# Tuning a nanobody against a nickel-type superoxide dismutase maturation protease

The surface this nanobody covers combines a hydrophobic loop with charged side chains on nearby strands and loops. It belongs to the nickel-type superoxide dismutase maturation protease of a Candidatus Saccharibacteria bacterium.

Target sequence: MKKMLYIRRVVGKSMWPILDPEQVVLVMRKRRYREEDVVVILHDGKEKIKRIREEHRGRFDMRGDNPARSTDSRHFGLIEKSDIIGKVIWPRV

Starting nanobody: EVQLVESGGGLVQTGDSLRLSCAASGSISNFTLLAWFRQAPGKQRELVARVFSDGTITYADFAKVRFTISRDTAKQTVYLQMSSLRPEDTAVYYCAVFLSLRMYWGQGTQVTVSS

In silico complex, binder last:
């Protein structure tokens, strides 16, 4: 079975001040992801943390909570579900 | 649409106390975060204090002892009580709310602390 639960460290300020740089988060793989979920995605060979703004036919528009410091779907377009590692389940955000 | 209006700034002396208020127009009941920031001349805007929707409060290191964030839910107002003010606290103080995937900012209120 695929690993369902992960510990991750926030890198950068794309979610600041909602999540701090270097903050530890708990991430859980889900069967479905919903609008406003904070998720870890794999993009450009790197893990990134973003918030789902909306879903478009099985693809997700990703946004950092700090738009001035975020490279997200405004720049790289929609993300497939298969590129979502999991949802941040702690802290509650 | 949410609009934030800060008040309570002014010119004070070192050691004085000051209470800042931030009144919200429009509903903020679904906020993720309410916060105070400050920006001194020539410096980057920095977080002072924040309260999350679950009631969790965090402070910047410089504020932990001297500043208190609080809110009046009924009045949709957030406060920053500042004590033992120092000249380095001189800045424009901004109220902010993260709500509906956006950060809303007030226009700011000037706090000037003289020696």
């Amino acid at each position: 079975m695929k690993k369902m639960l992960y510990i991750r460290r926030v890198v950068g300020k794309s979610m600041w001040p909602i999540l701090d740089p270097e903050q530890v988060v708990l991430v859980m793989r889900k069967r479905r992801y919903r609008e406003e979920d904070v998720v870890v995605i794999l993009h450009d060979g790197k893990e990134k943390i973003k918030r789902i703004r909306e879903e478009h036919r099985g693809r997700f528009d990703m946004r950092g909570d700090n738009p001035a410091r975020s490279t997200d779907s405004r720049h790289f377009g929609l993300i497939e579900k298969s590129d979502i590692i999991g949802k941040v389940i702690w802290p509650r955000v | 649409e949410v609009q934030l209006v800060e008040s309570g700034g002014g010119l004070v002396q070192t050691g004085d106390s000051l209470r800042l208020s931030c009144a919200a127009s429009g509903s903020i009941s679904n906020f993720t975060l309410l916060a105070w920031f400050r920006q001194a001349p020539g410096k980057q805007r920095e977080l002072v204090a924040r309260v999350f929707s679950d009631g969790t409060i965090t402070y910047a290191d410089f504020a932990k002892v001297r500043f208190t964030i609080s809110r009046d839910t009924a009045k949709q107002t957030v406060y920053l009580q500042m004590s033992s003010l120092r000249p380095e606290d001189t800045a424009v103080y901004y109220c902010a709310v993260f709500l509906s995937l956006r950060m809303y900012w007030g226009q700011g209120t000037q706090v000037t602390v003289s020696s």

Every structure and every effect on binding described here is computed, not measured. Numbering is sequential along each chain and follows no antibody scheme.

At the start, the binder's Thr32, Leu33, Phe37, Leu47, Phe52, Phe98 and Met103 gather around the target's Trp16, Pro17 and Ile18. Binder Arg50 forms a salt bridge with target Asp20, while binder Leu101 lies against the charged strands.

## Trial 1: Leu101→Asn

How does a polar amide fare at this CDR3 position?

Result: Predicted affinity is lower, and leucine stays. Leucine rests against target Glu36, Arg51 and Arg53, whereas the mutant cannot be placed reliably. These charged residues have hydrocarbon stems, which may favor a sizable nonpolar partner.

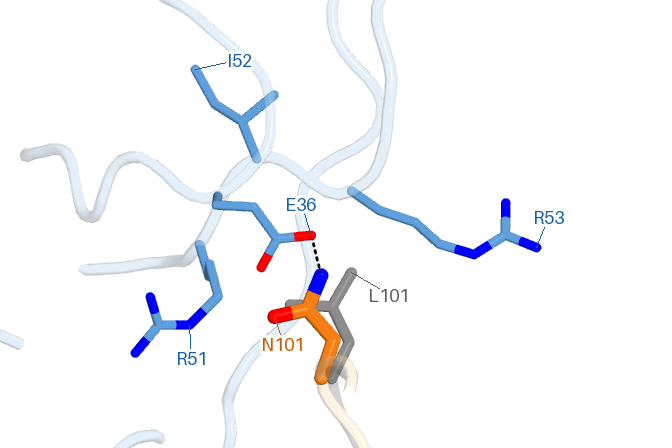
Leu101→Asn, with the old side chain gray, the new one orange, and target Glu36, Arg51 and Arg53 blue. Here and below, any dashes link polar atoms that lie close in one sampled model; a bond that most other predictions lack is treated as absent in the text.

## Trial 2: Phe98→Trp

What follows from enlarging this CDR3 ring?

Result: A large predicted loss, so the mutation is dropped. Phenylalanine contacts target Ile18 and Asp65. With tryptophan, no dependable arrangement emerges, perhaps because the fused rings exceed the available space.

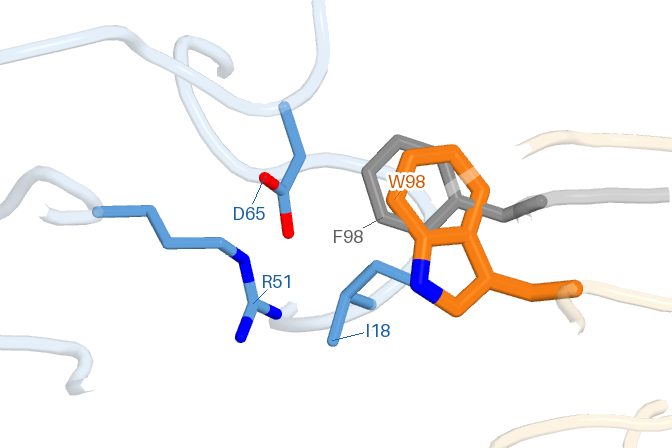
Phe98→Trp beside target Ile18, Arg51 and Asp65.

## Trial 3: Leu33→Trp/Phe98→Met/Leu101→Val

What if three hydrophobic side chains change shape together?

Result: The variant underperforms in silico and is set aside. Originally, binder Leu33 touches target Pro17 and Ile18, while the two CDR3 residues cover Ile18 and the charged patch. The new geometry is uncertain, and no single mutation can be blamed.

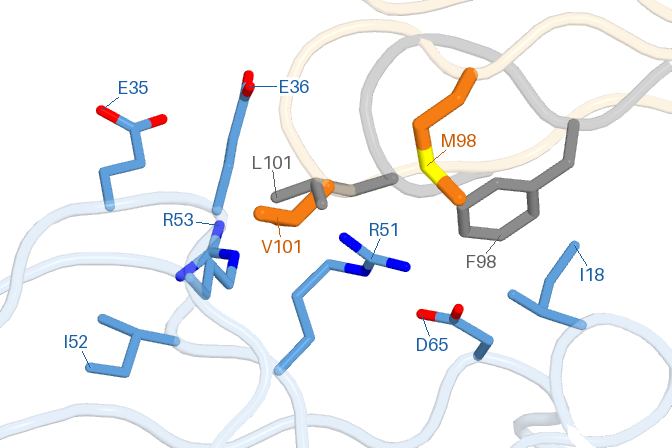
Leu101→Val and Phe98→Met near target Ile18, Glu36, Arg51, Arg53 and Asp65.

## Trial 4: Phe98→Lys

Does a positive charge suit this position?

Result: Lysine is predicted to destabilize the complex greatly and is not kept. It could in principle pair with target Asp65, but no trustworthy model shows this. Replacing the ring beside target Ile18 with a charge probably sacrifices hydrophobic packing.

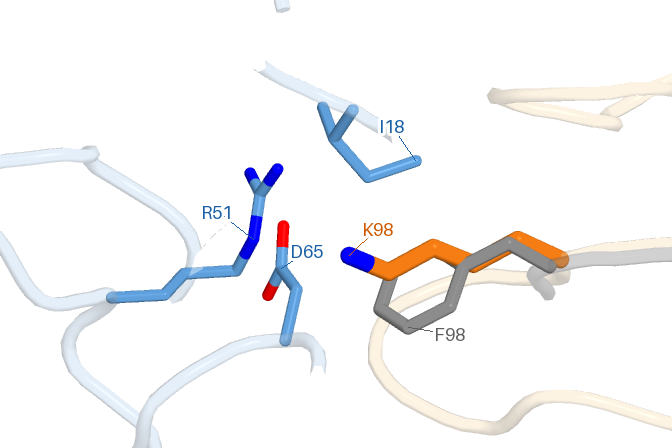
Phe98→Lys laid onto the earlier design's pose, with target Ile18, Arg51 and Asp65.

## Trial 5: Phe98→Gly

What happens with no side chain here?

Result: The variant comes out far behind in the prediction, so phenylalanine remains. The mutant's placement is unresolved, but glycine presumably leaves a gap where the ring meets target Ile18 and Asp65, and may also loosen CDR3.

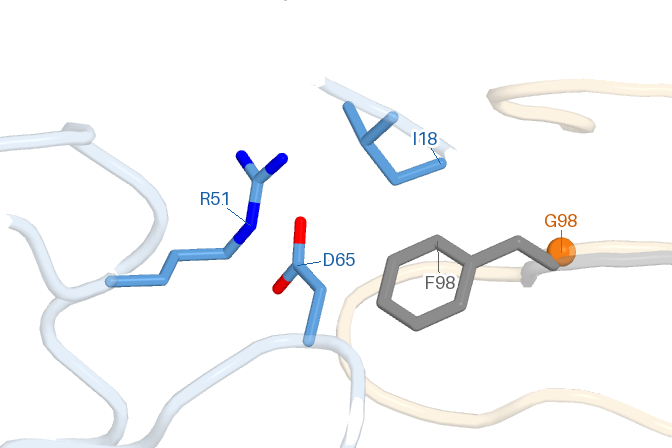
Phe98→Gly superimposed on the earlier design's pose, near target Ile18, Arg51 and Asp65.

## Trial 6: Phe52→Gln

How does an amide compare with this CDR2 ring?

Result: Predicted affinity is much lower, and the mutation is discarded. Phenylalanine leans on target Ile18; the glutamine variant has no well-defined docking. A flexible, polar side chain likely covers that hydrophobic residue poorly.

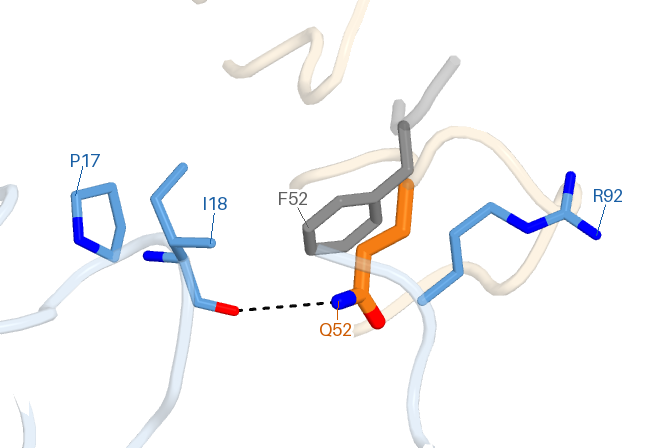
Phe52→Gln with target Pro17, Ile18 and Arg92.

## Trial 7: Phe98→Ile

What does a branched aliphatic side chain do here?

Result: It underperforms severely in silico, leaving the starting nanobody as the best design so far. The new contacts cannot be assigned with confidence. Hydrophobicity alone seems insufficient, and spanning target Ile18 and Asp65 may take a flat ring of suitable size.

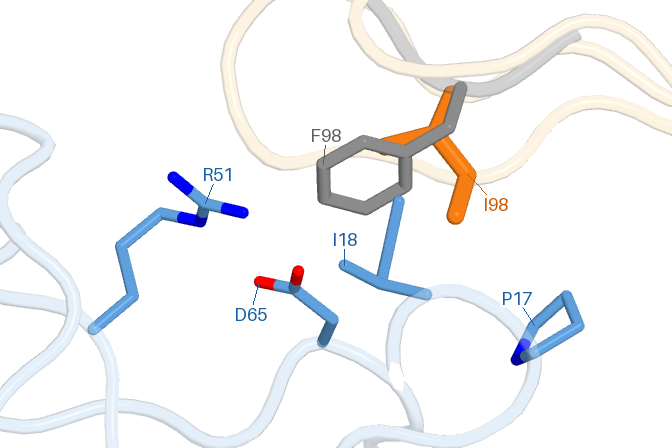
Phe98→Ile among target Pro17, Ile18, Arg51 and Asp65.

## Trial 8: Thr58→Ser

Does removing a methyl group in CDR2 matter?

Result: A predicted gain, and Ser58 is carried forward. Neither threonine nor serine keeps a lasting contact with the target, so the contacts do not explain the difference.

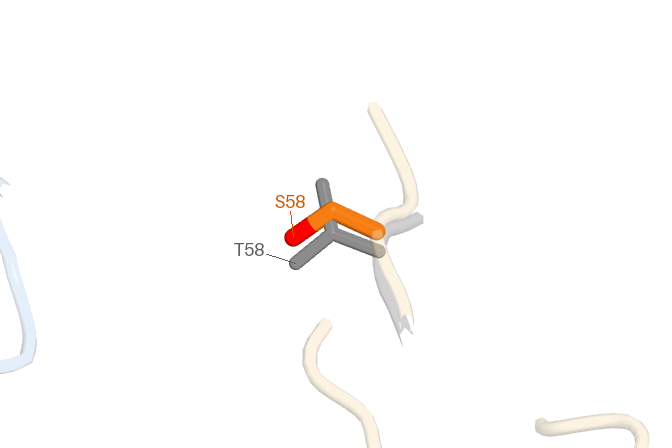
Thr58→Ser, with no target residue close enough to draw.

## Trial 9: Phe52→Tyr/Phe98→Tyr/Leu101→Phe

What comes of adding two hydroxyls and an aromatic ring?

Result: The combination is predicted to stabilize the complex and becomes the best design so far. Binder Tyr52 retains the contact with target Ile18, reaches Pro91 and Val93, and hydrogen-bonds to Gln23 and the Ile18 backbone. Binder Tyr98 adds a hydrogen bond to target Asp65, while binder Phe101 inherits leucine's partners.

Elsewhere, binder Arg50 and Asp54 gain hydrogen bonds to target Gln23 and the Arg92 backbone, respectively, and binder Thr56 meets target Trp90. This trial alone cannot divide the credit among the mutations.

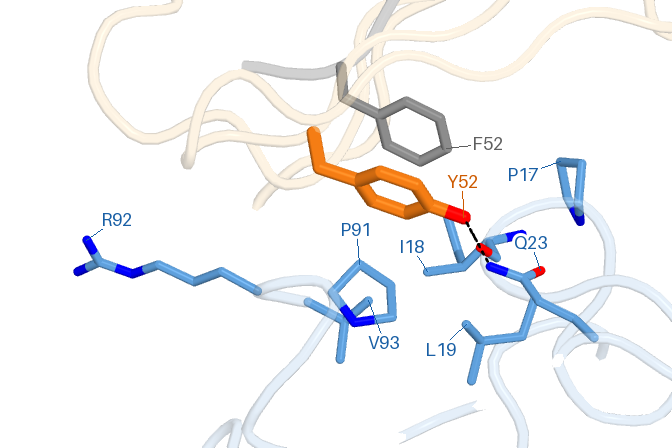
Phe52→Tyr with target Ile18, Gln23, Pro91, Arg92 and Val93.

## Trial 10: Thr32→Ile

How does a more hydrophobic CDR1 residue fare?

Result: Predicted affinity is higher, and Ile32 is adopted. Both side chains touch target Val93, and isoleucine plausibly matches that nonpolar neighbor better. The gain comes even though binder Thr56 loses contact with target Trp90.

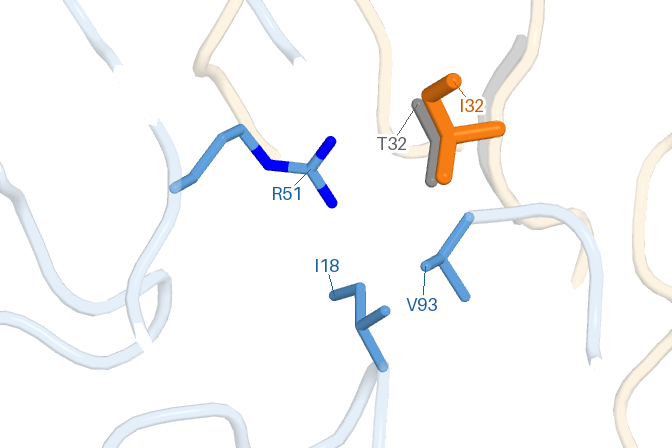
Thr32→Ile near target Ile18, Arg51 and Val93.

## Trial 11: Tyr98→Phe

What is this CDR3 hydroxyl worth?

Result: The prediction is essentially unchanged, so Tyr98 stays. Phenylalanine gives up the hydrogen bond to target Asp65 but still sits against Ile18 and Asp65. The ring therefore appears to do most of the work.

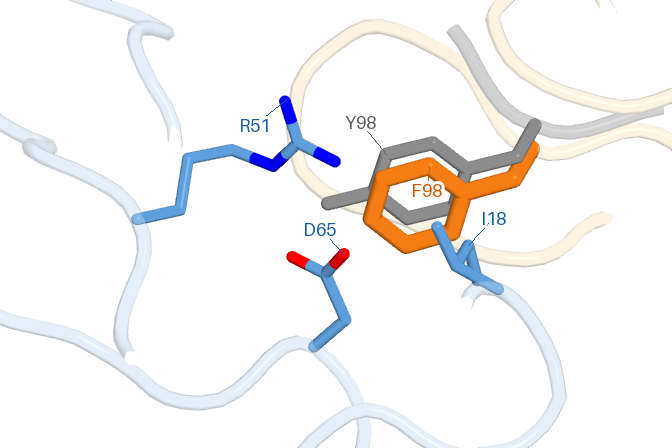
Tyr98→Phe beside target Ile18, Arg51 and Asp65.

## Trial 12: Arg102→Gly

What if CDR3 trades an arginine for glycine?

Result: The variant comes out behind in the prediction, and arginine is retained. Neither residue consistently touches the target. However, binder Phe101 loses target Glu36, while binder Thr56 gains packing and a hydrogen bond with target Trp90. Glycine may act indirectly by making the loop more flexible.

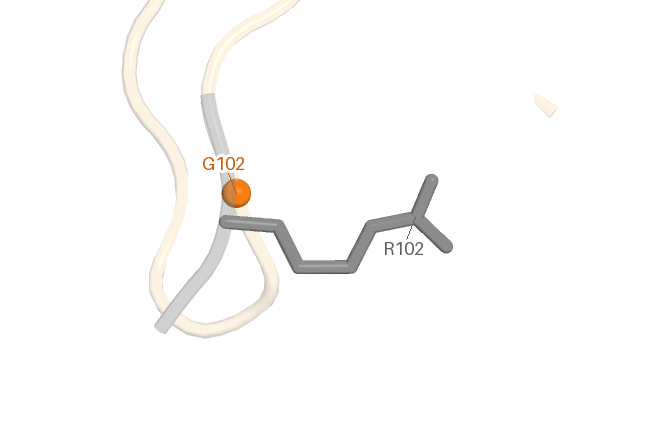
Arg102→Gly, with no target residue within drawing range.

## Trial 13: Ser53→Trp

How does CDR2 respond to a much bulkier residue?

Result: With a large predicted loss, so serine stays. Serine only grazes target Arg92, whereas tryptophan lies against it and hydrogen-bonds to its backbone. These added contacts do not explain the loss; strain from accommodating the indole is one possibility.

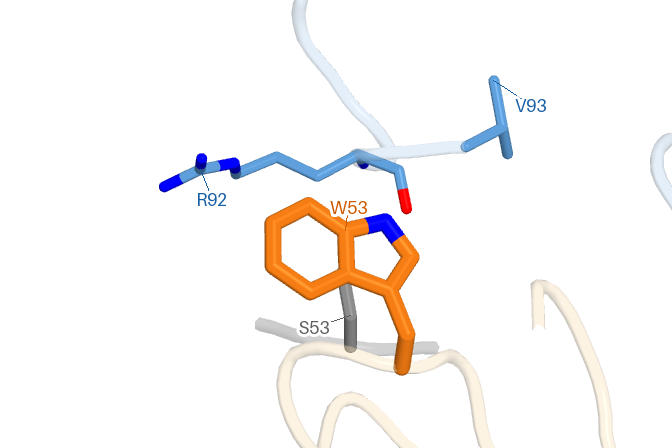
Ser53→Trp next to target Arg92 and Val93.

## Trial 14: Tyr52→Phe

What is this CDR2 hydroxyl worth?

Result: Phenylalanine outperforms tyrosine in silico and is carried forward. The hydrogen bonds to target Gln23 and the Ile18 backbone vanish, and the ring exchanges Pro91 for Ile18 while keeping Val93. Binder Phe101 gains target Arg63, although binder Ile32 and Arg50 lose target Val93 and Gln23, respectively.

The hydroxyl's bonds may not repay the cost of shedding water. Together with trial 11, this suggests that Phe101 drives the gain in trial 9, though that mutation is never tested alone.

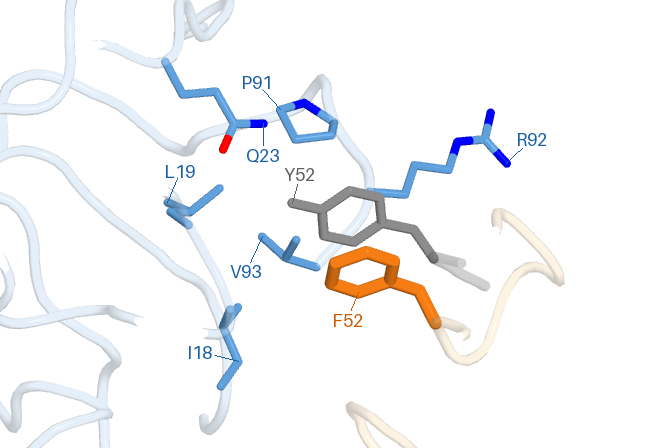
Tyr52→Phe with target Ile18, Gln23, Pro91 and Val93.

## Trial 15: Phe101→Gly

What happens when this ring is removed?

Result: Predicted affinity is far lower, and Phe101 remains. The ring spreads across target Glu36, Arg51, Ile52, Arg53 and Arg63, whereas glycine holds no persistent contact. This patch appears to be a major anchor.

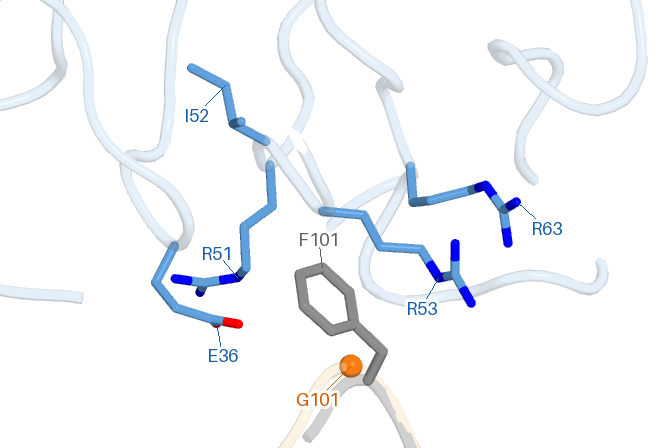
Phe101→Gly facing target Glu36, Arg51, Ile52, Arg53 and Arg63.

## Trial 16: Ile32→Leu

Does the position of a side chain's branch matter?

Result: Leucine is predicted to destabilize the complex markedly, so isoleucine stays. Isoleucine touches target Ile18 and Arg51; leucine keeps Ile18 but swaps Arg51 for Val93, and binder Phe101 loses target Arg63. Branching next to the backbone, shared by threonine and isoleucine, may suit this site.

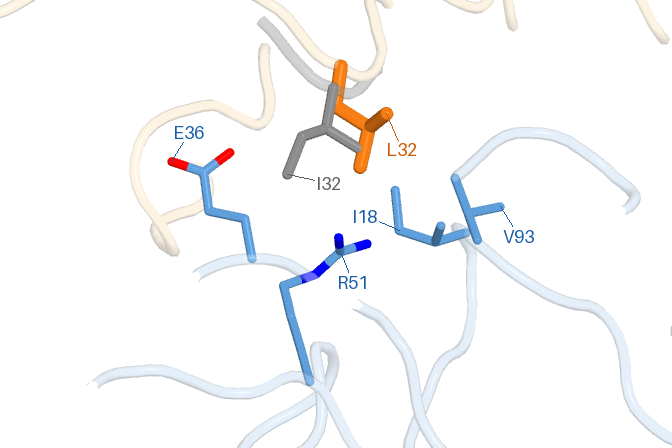
Ile32→Leu among target Ile18, Glu36, Arg51 and Val93.

## Trial 17: Phe101→Thr

How does a small polar residue fare on the charged patch?

Result: It comes out far behind in the prediction and is dropped. Of the ring's target partners, threonine retains only Glu36, probably being too short to span the rest. New contacts from binder Ile32 and Leu47 to target Val93 and Trp16, respectively, do not compensate.

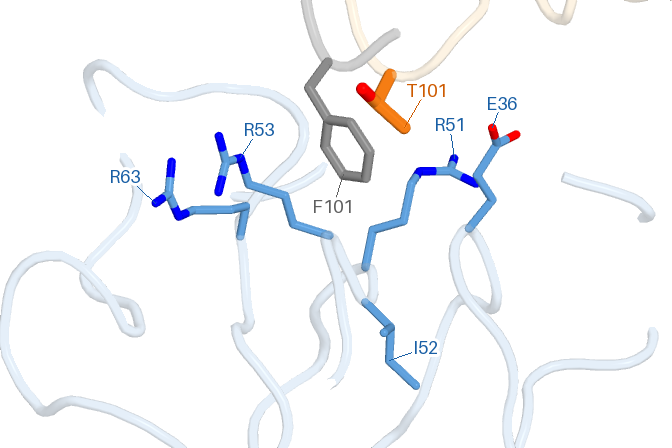
Phe101→Thr opposite target Glu36, Arg51, Ile52, Arg53 and Arg63.

## Trial 18: Leu33→Ile/Tyr98→Gly/Phe101→Tyr

What if one CDR3 ring goes, the other gains a hydroxyl, and a CDR1 branch moves?

Result: A large predicted loss, and none of the mutations is kept. Binder Ile33 preserves leucine's contacts with target Pro17 and Ile18. Binder Tyr101 keeps the ring's packing and adds hydrogen bonds to target Glu36, the Ile52 backbone and, through its own backbone, Asp65. Binder Gly98, however, loses target Asp65 and merely brushes Ile18.

The nanobody shifts: its Phe52 leaves target Ile18, while its Ile32, Ser100 and Trp105 pick up target Val93, Glu36 and Trp16, respectively. Trial 5 makes glycine the likeliest cause, but the effects are not separated here.

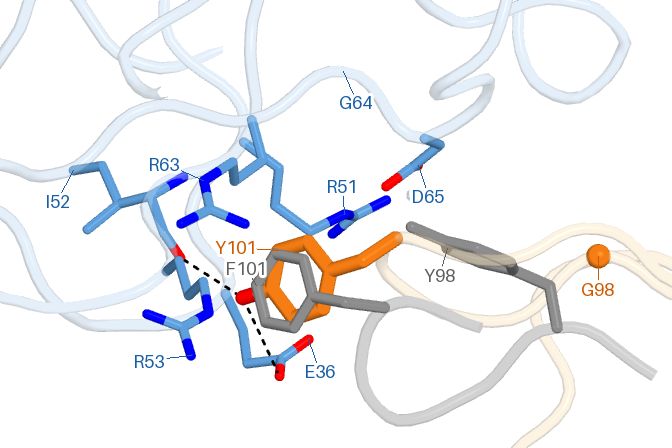
Phe101→Tyr and Tyr98→Gly with target Glu36, Arg51, Ile52, Arg53, Arg63 and Asp65.

## What this target wants from a binder

The best design overall comes from trial 14. It carries Thr32→Ile/Thr58→Ser/Phe98→Tyr/Leu101→Phe and comes out far ahead of the start in the prediction, with a confidently modelled interface.

Final nanobody: EVQLVESGGGLVQTGDSLRLSCAASGSISNFILLAWFRQAPGKQRELVARVFSDGTISYADFAKVRFTISRDTAKQTVYLQMSSLRPEDTAVYYCAVYLSFRMYWGQGTQVTVSS

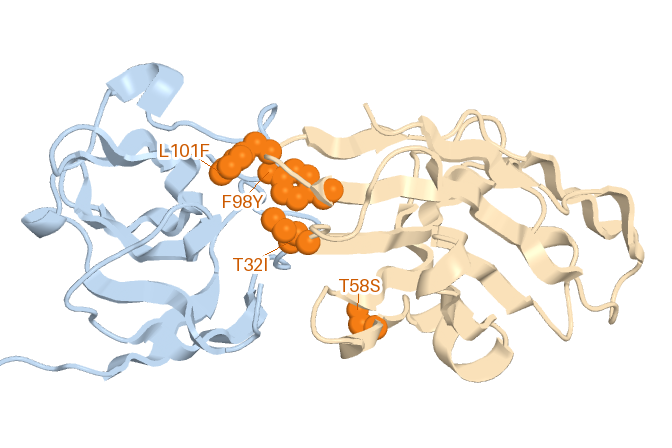
The final complex, with the target pale blue, the binder pale orange and side chains that differ from the start as orange spheres.

The predictions favor closely fitted hydrophobic cover for target Ile18: isoleucine at binder position 32, phenylalanine at 52, and phenylalanine or tyrosine at 98. At binder position 101, they favor a broad nonpolar side chain, phenylalanine, across target Glu36, Arg51, Ile52, Arg53 and Arg63. They also prefer binder Ser58 and Arg102, although neither steadily contacts the target.

Binder Leu33, Phe37 and Met103 surround target Pro17, and binder Arg50 bonds to the Pro17 backbone and Asp20. None is mutated alone, so their individual importance is untested.

The predictions argue against tryptophan or nonaromatic residues at binder position 98, small or polar replacements for the large side chain at 101, glutamine at 52, tryptophan at 53 and leucine at 32. On this surface, they reward well-matched shape more consistently than extra hydrogen bonds.